Side-chain substitutions in a nanobody against a phage baseplate plug protein

The target, a phage baseplate plug family protein from Pseudacidovorax, presents strands and loops in which greasy side chains lie beside polar groups. A binder must cover the former while replacing the hydrogen bonds to water that the latter lose. All structures here are predicted, and every effect on binding is computed from them rather than measured.

Target sequence: MIQTIPLLAIANQKLSVTLNGQDVDLAFRQLTTGLYADISLGGKAIAVGTACLDRVKLVRHKYLGLKGDLYFVDTQGKEDPQHTGLGARWTLVYDLEA

Starting nanobody: QVQLVESGGGLVQAGGSLRLSCAASERTGDIDIMGWFRQAPGKEREFVAAIILKVGLPDYADSVKGRFTISRDNNKNTISLQMNSLKPEDTAVYYCAAEVSRRTGGKITFTWHWGQGTQVTVSS

A model of the two together, with the target as the first chain:
């Protein structure tokens, strides 16, 4: 089961979402070296300062408690996400089977 | 309000094929995912297939993998479901569904919208 998470095309943003019954908090920050994510599950940090890369899982480790995972998909190629294209060119996907 | 119009249902013999289509009449383009669910008499509605419209990334229930193919059309907010190798257990009302997400004050909520359904009957 997959879902998309709508993002704004801005350099910094925080959002909360319930994914497969899991309360997830996301924060994204654009730096000169790339887009970075902080992810919390039920108030516990499970990813901190993680680089957001095209089609690369953000949490990656099931022992952190998240069922499924999150990743960006470049709809126009294989480039890593940048804030100017969030919510359009780069789509954030939640994938329960990941 | 999102309105969904399904077409393509009907009666077919086991082993046959049908193609379902669904169009969304959404005035604002906030639909991210479209898909199909089905409900047989006396059973709960179950997931069949979905596709992320912007990317064309499909997802399928295990019971239909390899037999059904979901695709998006060139027209915005339109999908099709090609159903091959149909079995009597595929007999159901097939509902088109669309997921609309809304972001309010940093909180994301999801709402599913449903079509009226189209009957698919597979005779043995």
């Amino acid at each position: 089961m997959i879902q998309t998470i709508p993002l704004l095309a801005i350099a910094n943003q925080k959002l909360s979402v319930t994914l497969n019954g899991q309360d997830v908090d996301l924060a994204f920050r654009q730096l000169t070296t790339g887009l970075y994510a902080d992810i919390s599950l039920g108030g516990k940090a499970i990813a901190v300062g993680t680089a957001c890369l095209d089609r690369v899982k953000l949490v990656r480790h099931k022992y952190l408690g998240l069922k499924g995972d999150l990743y960006f998909v470049d709809t126009q190629g294989k480039e890593d996400p940048q804030h100017t294209g969030l919510g359009a060119r780069w789509t954030l996907v939640y994938d329960l089977e990941a | 309000q999102v309105q969904l119009v399904e077409s393509g249902g009907g009666l077919v013999q086991a082993g046959g094929s049908l193609r379902l289509s669904c169009a969304a009449s959404e005035r604002t383009g906030d639909i991210d995912i479209m898909g199909w669910f089905r409900q047989a008499p006396g059973k709960e509605r179950e997931f069949v297939a979905a596709i992320i419209l912007k990317v064309g990334l499909p997802d399928y229930a295990d019971s239909v993998k390899g037999r059904f193919t979901i695709s998006r059309d060139n027209n915005k907010n339109t999908i099709s479901l090609q159903m091959n190798s149909l079995k009597p257990e595929d007999t159901a009302v097939y509902y088109c569904a669309a997921e609309v997400s809304r972001r309010t004050g940093g909180k994301i909520t999801f709402t599913w919208h449903w079509g009226q359904g189209t009957q698919v009957t597979v005779s043995s």

Numbering runs sequentially along each chain, without an antibody scheme, and residues belong to the nanobody unless labelled as the target's. The starting design, which has no reliably modelled binding mode, is the first template. A variant replaces the template only if it improves on it.

1. The predicted effect of E99L with G106P is to strengthen binding. A defined complex emerges, with CDR3's L99 against target Q3 and P106 joined to target S16 by a backbone hydrogen bond. Removing a charge or stiffening the loop could each help. This variant becomes the template.

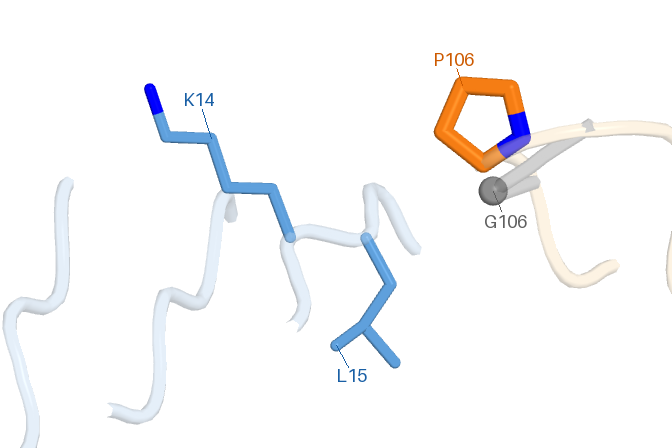
G106P near target K14 and L15, with the old side chain gray, the new one orange and target residues blue. These views use one predicted model apiece and draw its polar contacts as dashes; the discussion ignores those that don't recur across predictions.

2. On this prediction, G105S with F110Y would make binding weaker. In CDR3, G105 has no stable contact, while F110 lies against target T4, I5, P6 and V17. The variant cannot be placed reliably, so the cost could come from either lost glycine flexibility or the added hydroxyl.

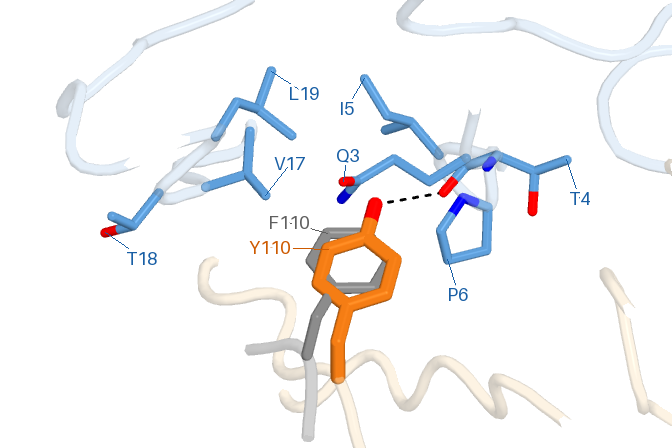
F110Y beside target T4, I5, P6 and V17.

3. Compared with the template, I33T with I108N is predicted to reduce affinity sharply. CDR1's I33 touches target Q3, and CDR3's I108 nestles among target P6, L15 and V17 while its backbone bonds to target S16. No convincing complex remains, plausibly because polar asparagine suits that greasy patch poorly.

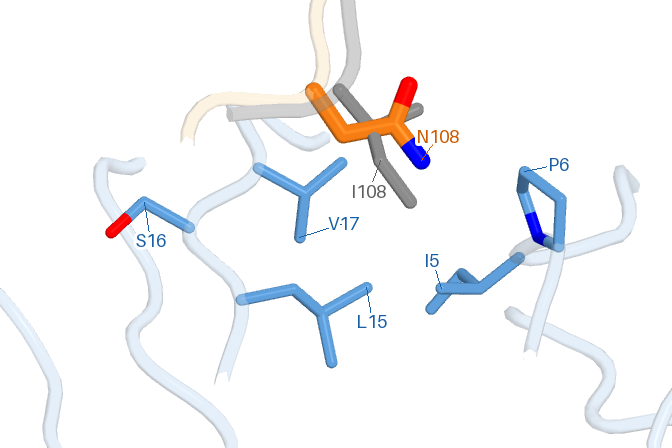
I108N beside target P6, L15, S16 and V17.

4. The I33R, P58D variant is modelled as about as effective a binder as the template. R33 trades contact with target Q3 for a hydrogen bond to the target's I2 backbone, while CDR2 position 58 stays unengaged. R103 gains a bond to target Q13, but framework F37 and F47 leave target M1. Such changes may offset each other, and the template stays.

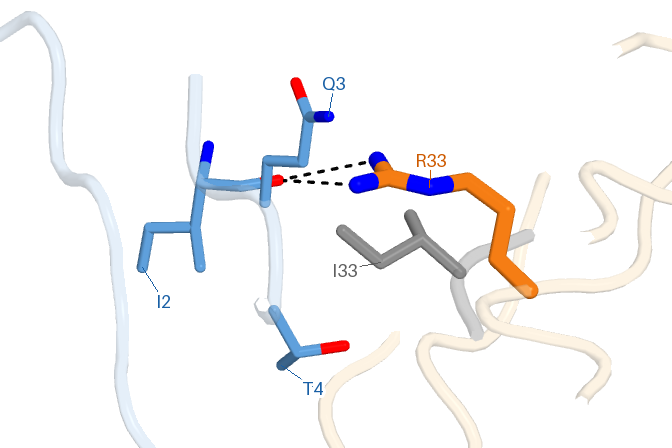
I33R beside target I2, Q3 and T4.

5. Together, S101V, R103L and F110Y greatly weaken predicted binding, leaving no dependable complex. All lie in CDR3, where S101 touches target P6, and R103 bonds to that residue's backbone and rests on target L8. Leucine's side chain cannot donate a hydrogen bond, one possible cause among several.

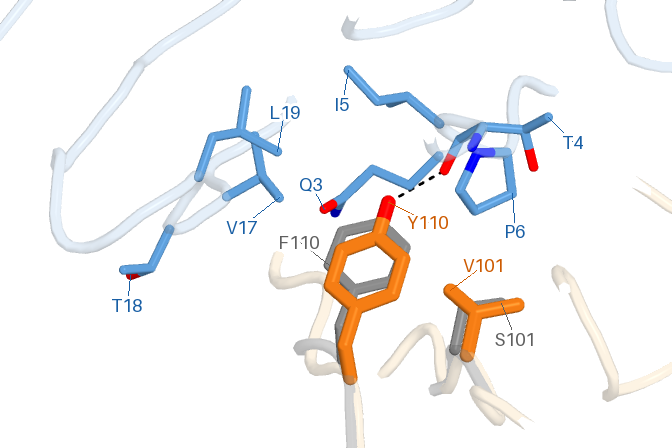
F110Y and S101V with target T4, I5, P6 and V17.

6. K54G with I108R would, by this prediction, make binding much weaker. CDR2's K54 only grazes target G87, whereas I108 covers target P6, L15 and V17. The model no longer settles on a complex, and a charge in that nonpolar patch is the likelier cause.

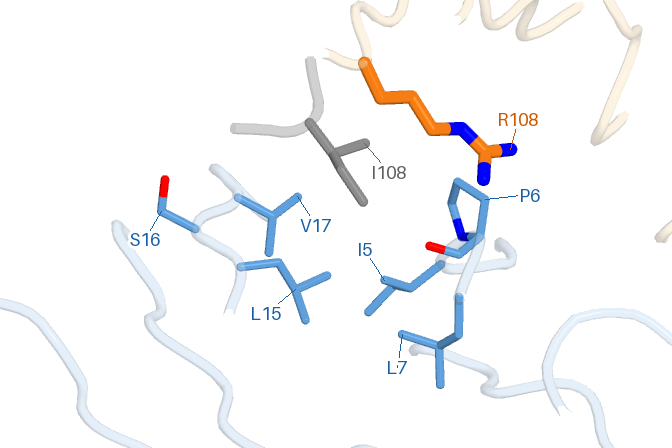
I108R overlaid on the template's pose, near target P6, L15 and V17.

7. Relative to the template, I33Y with S101Y is predicted to enhance affinity. Y33 shifts from target Q3 to target M1 and I2, hydrogen-bonding to the latter's backbone. Y101 keeps serine's contact with target P6, and aromatic rings generally pack well against proline. Both substitutions are carried forward.

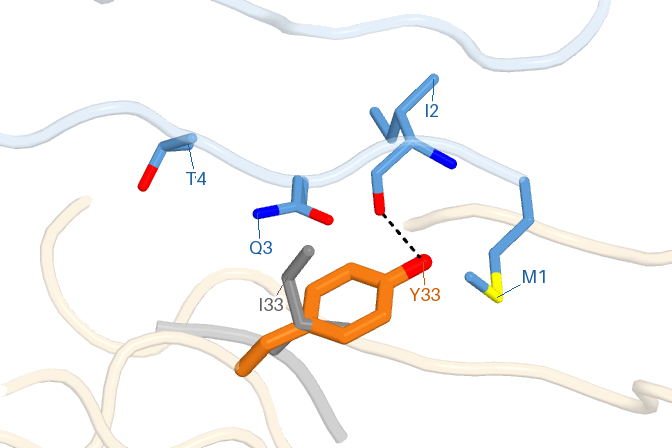
I33Y beside target M1, I2 and Q3.

8. The P58T, F110Y variant is a stronger binder in the model. Y110 gives up target P6, keeps target V17 and adds a hydrogen bond to the target's T4 backbone. T58 makes no lasting contact, but neighboring L57 now reaches target V73 and T75, perhaps because CDR2 is freer without proline. F110Y also appears in weaker variants 2 and 5, so its companions or background evidently matter. This is the new template.

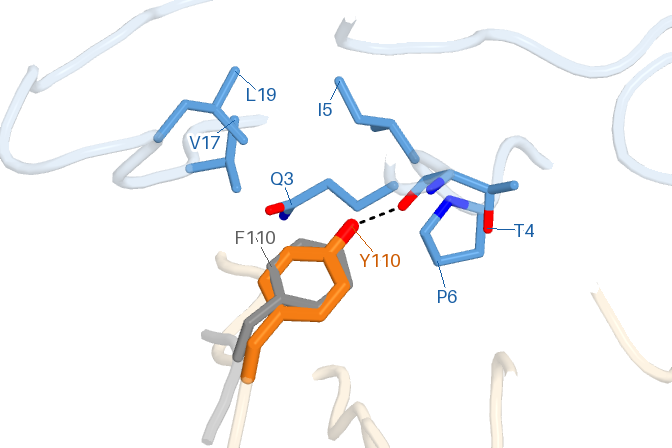
F110Y beside target T4, P6 and V17.

9. The computed effect of L57E with Y110F is to weaken binding severely. Glutamate puts a charge where leucine meets target V73 and T75, and phenylalanine lacks the hydroxyl to bond with target T4. Either could explain why no reliable complex forms.

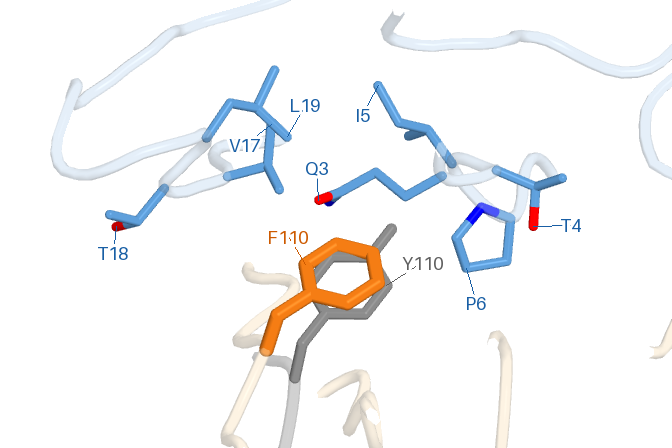
Y110F beside target T4, P6 and V17.

10. On this prediction, D59W with P106F would make binding weaker. CDR2's W59 keeps contact with target I2 and reaches target V93, but loses aspartate's hydrogen bond to the target's I2 backbone. F106 retains the backbone link to target S16 and adds contact with target K14. Meanwhile F37 and F47 leave target M1, so the added bulk apparently fails to repay the losses.

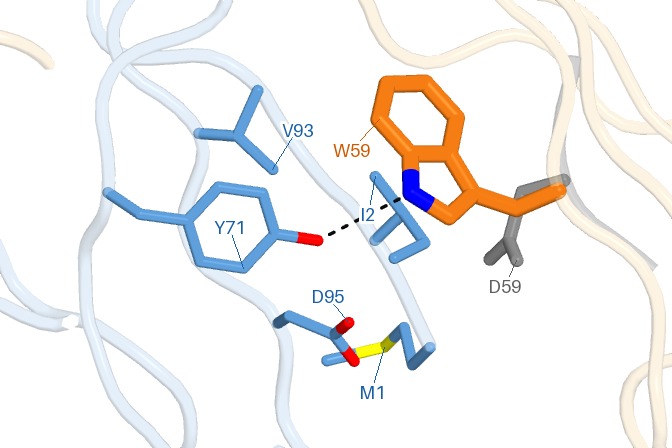
D59W beside target M1, I2 and V93.

11. D32F with Y33R is predicted to reduce affinity greatly, and the binding mode becomes uncertain. In the template, CDR1's D32 hydrogen-bonds to both the backbone and side chain of target T4, while Y33 covers target I2. Variant 4 tolerates R33, so suspicion falls on F32, whose ring cannot make those bonds.

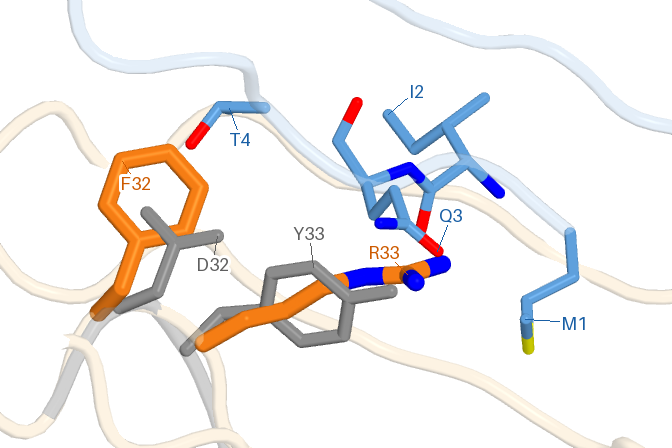
D32F and Y33R overlaid on the template's pose, near target I2, Q3 and T4.

12. The V55S, I108F variant is expected to be a far weaker binder, with no trustworthy placement. Serine removes CDR2's nonpolar contact with target T75. Phenylalanine keeps position 108 greasy, but its ring may not fit among target P6, L15 and V17.

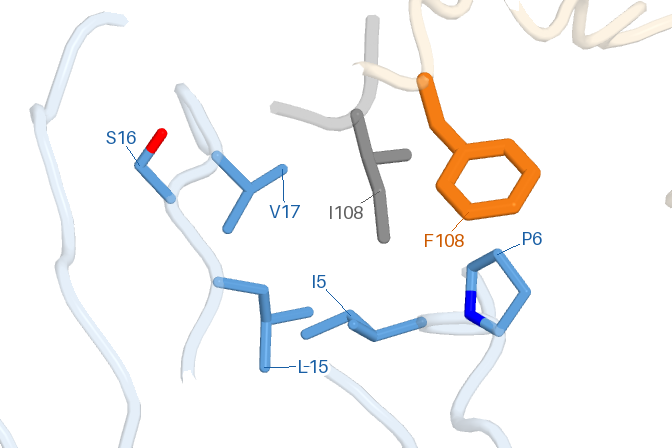
I108F overlaid on the template's pose, near target P6, L15 and V17.

13. What Y33E with D59N does to modelled binding is weaken it. E33 only brushes target I2, and N59 loses the bond to the target's I2 backbone, merely skimming target M1. F37 and F47 also leave target M1, and I52 leaves target T4. New contacts with target Q3, V73 and T91 seem not to compensate.

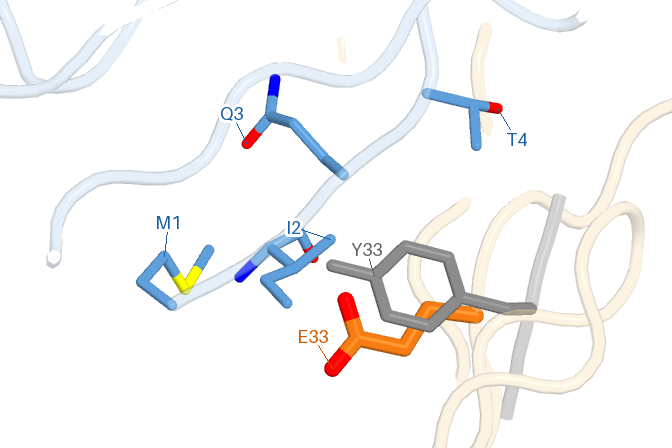
Y33E beside target M1, I2 and Q3.

14. R103K with Y110L would make binding much weaker on this prediction, which yields no clear complex. Lysine keeps the charge but may not reproduce arginine's bond to the target's P6 backbone. Leucine lacks both the ring against target V17 and the hydroxyl for target T4.

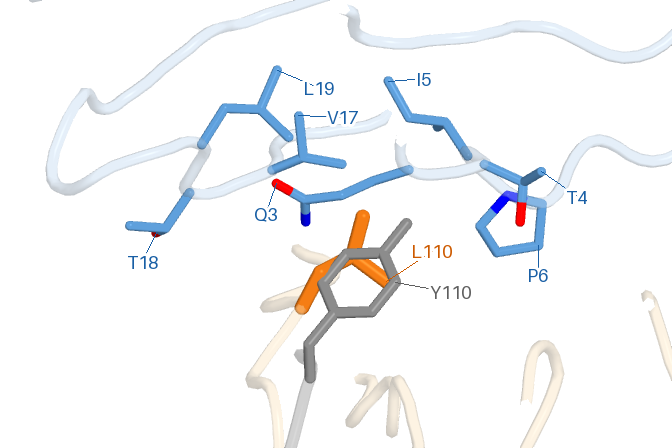
Y110L beside target T4, P6 and V17.

15. Compared with the template, Y33V, P106G and K107R are predicted to enhance affinity greatly. V33 moves from target I2 to target Q3. The restored G106 keeps the backbone bond to target S16, and R107 lies against that serine, which lysine scarcely reaches. I108 gains a backbone bond to target T18, and D59 now bonds to the target's M1 backbone. Closer pairing of CDR3 with the target strand may outweigh lost contacts with target M1, L8 and T75. All three substitutions enter the template.

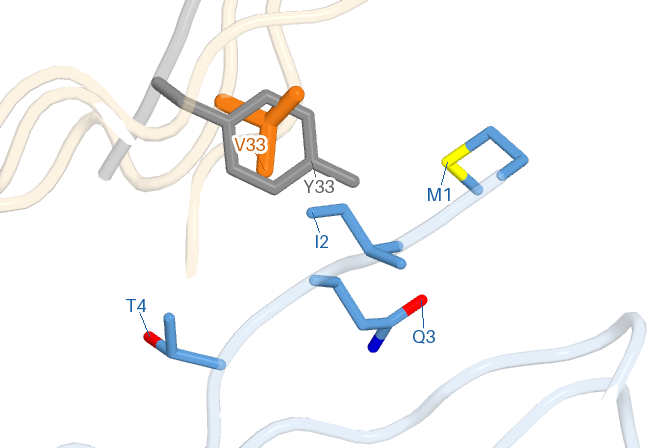
Y33V beside target I2 and Q3.

16. The D32E, Y110F variant is a far weaker binder in the model. E32 preserves aspartate's contacts with target T4. F110 lies on target P6 and V17 but loses the hydrogen bond to target T4, and I108 loses its backbone bond to target T18. This suggests that the hydroxyl helps position CDR3, though the longer E32 could also contribute.

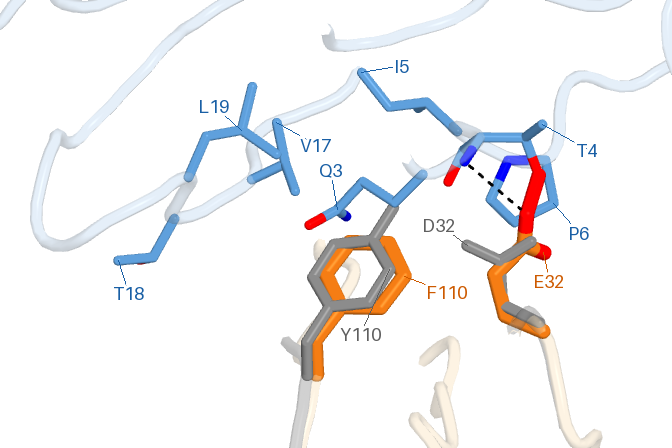
Y110F and D32E with target T4, P6 and V17.

17. The predicted effect of L99D with Y110G is to weaken binding drastically, leaving the complex undefined. Aspartate returns a negative charge to the position facing target Q3, while glycine removes the side chain that engages target T4 and V17. Both are plausible causes.

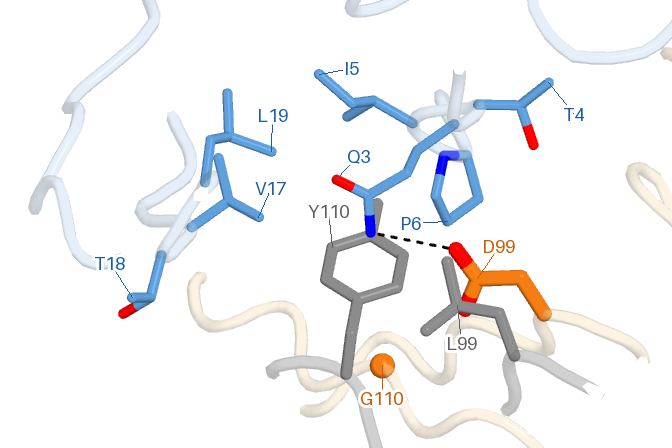
Y110G and L99D with target Q3, T4 and V17.

18. On this prediction, R103E with W112Y would make binding much weaker. E103 drops out of contact, as expected if the target's P6 backbone needs a hydrogen-bond donor. At CDR3 position 112, the smaller tyrosine hardly reaches target M1, which tryptophan covers.

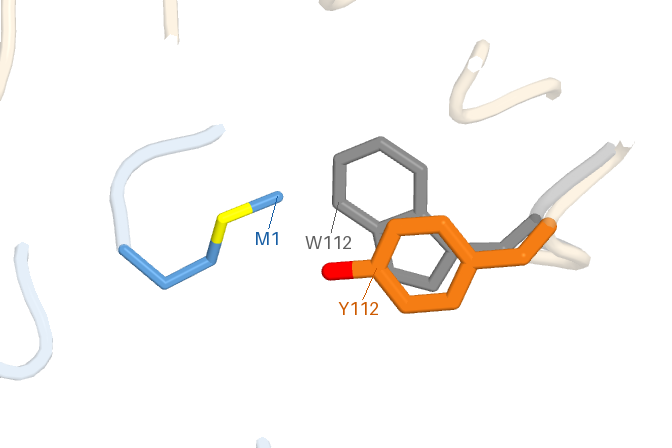
W112Y beside target M1.

The best design is variant 15, with a confidently modelled interface and far stronger predicted binding than the start. It carries I33V, P58T, E99L, S101Y, K107R and F110Y.

Final nanobody: QVQLVESGGGLVQAGGSLRLSCAASERTGDIDVMGWFRQAPGKEREFVAAIILKVGLTDYADSVKGRFTISRDNNKNTISLQMNSLKPEDTAVYYCAALVYRRTGGRITYTWHWGQGTQVTVSS

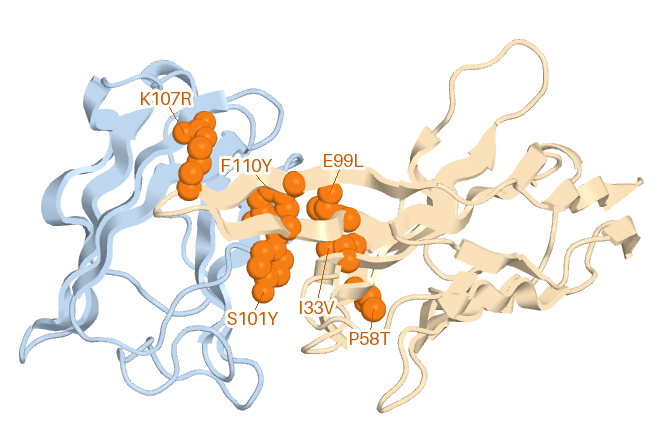
The final complex, with the target pale blue, the nanobody pale orange and side chains that differ from the start as orange spheres.

Because substitutions always come in groups, individual preferences remain inferences. The predictions favor a binder that grips the target's N-terminal segment and pairs its CDR3 backbone, at positions 106 and 108, with target S16 and T18. They favor specific partners for the exposed target backbone: D32 and Y110 for target T4, D59 for target M1, and R103 for target P6.

Around those bonds, they favor well-sized nonpolar surfaces: I108 among target P6, L15 and V17, Y101 on target P6, L99 on target Q3, F47 and W112 on target M1, and V55 and L57 on target T75 and V73. Position 33 accepts varied side chains, with valine accompanying G106 and R107 in the best design. The changes to avoid, on these predictions, are polar, charged or bulky replacements for I108, negative charge at 57, 99 or 103, and any substitution that gives up a hydrogen bond to the target's backbone without replacing it.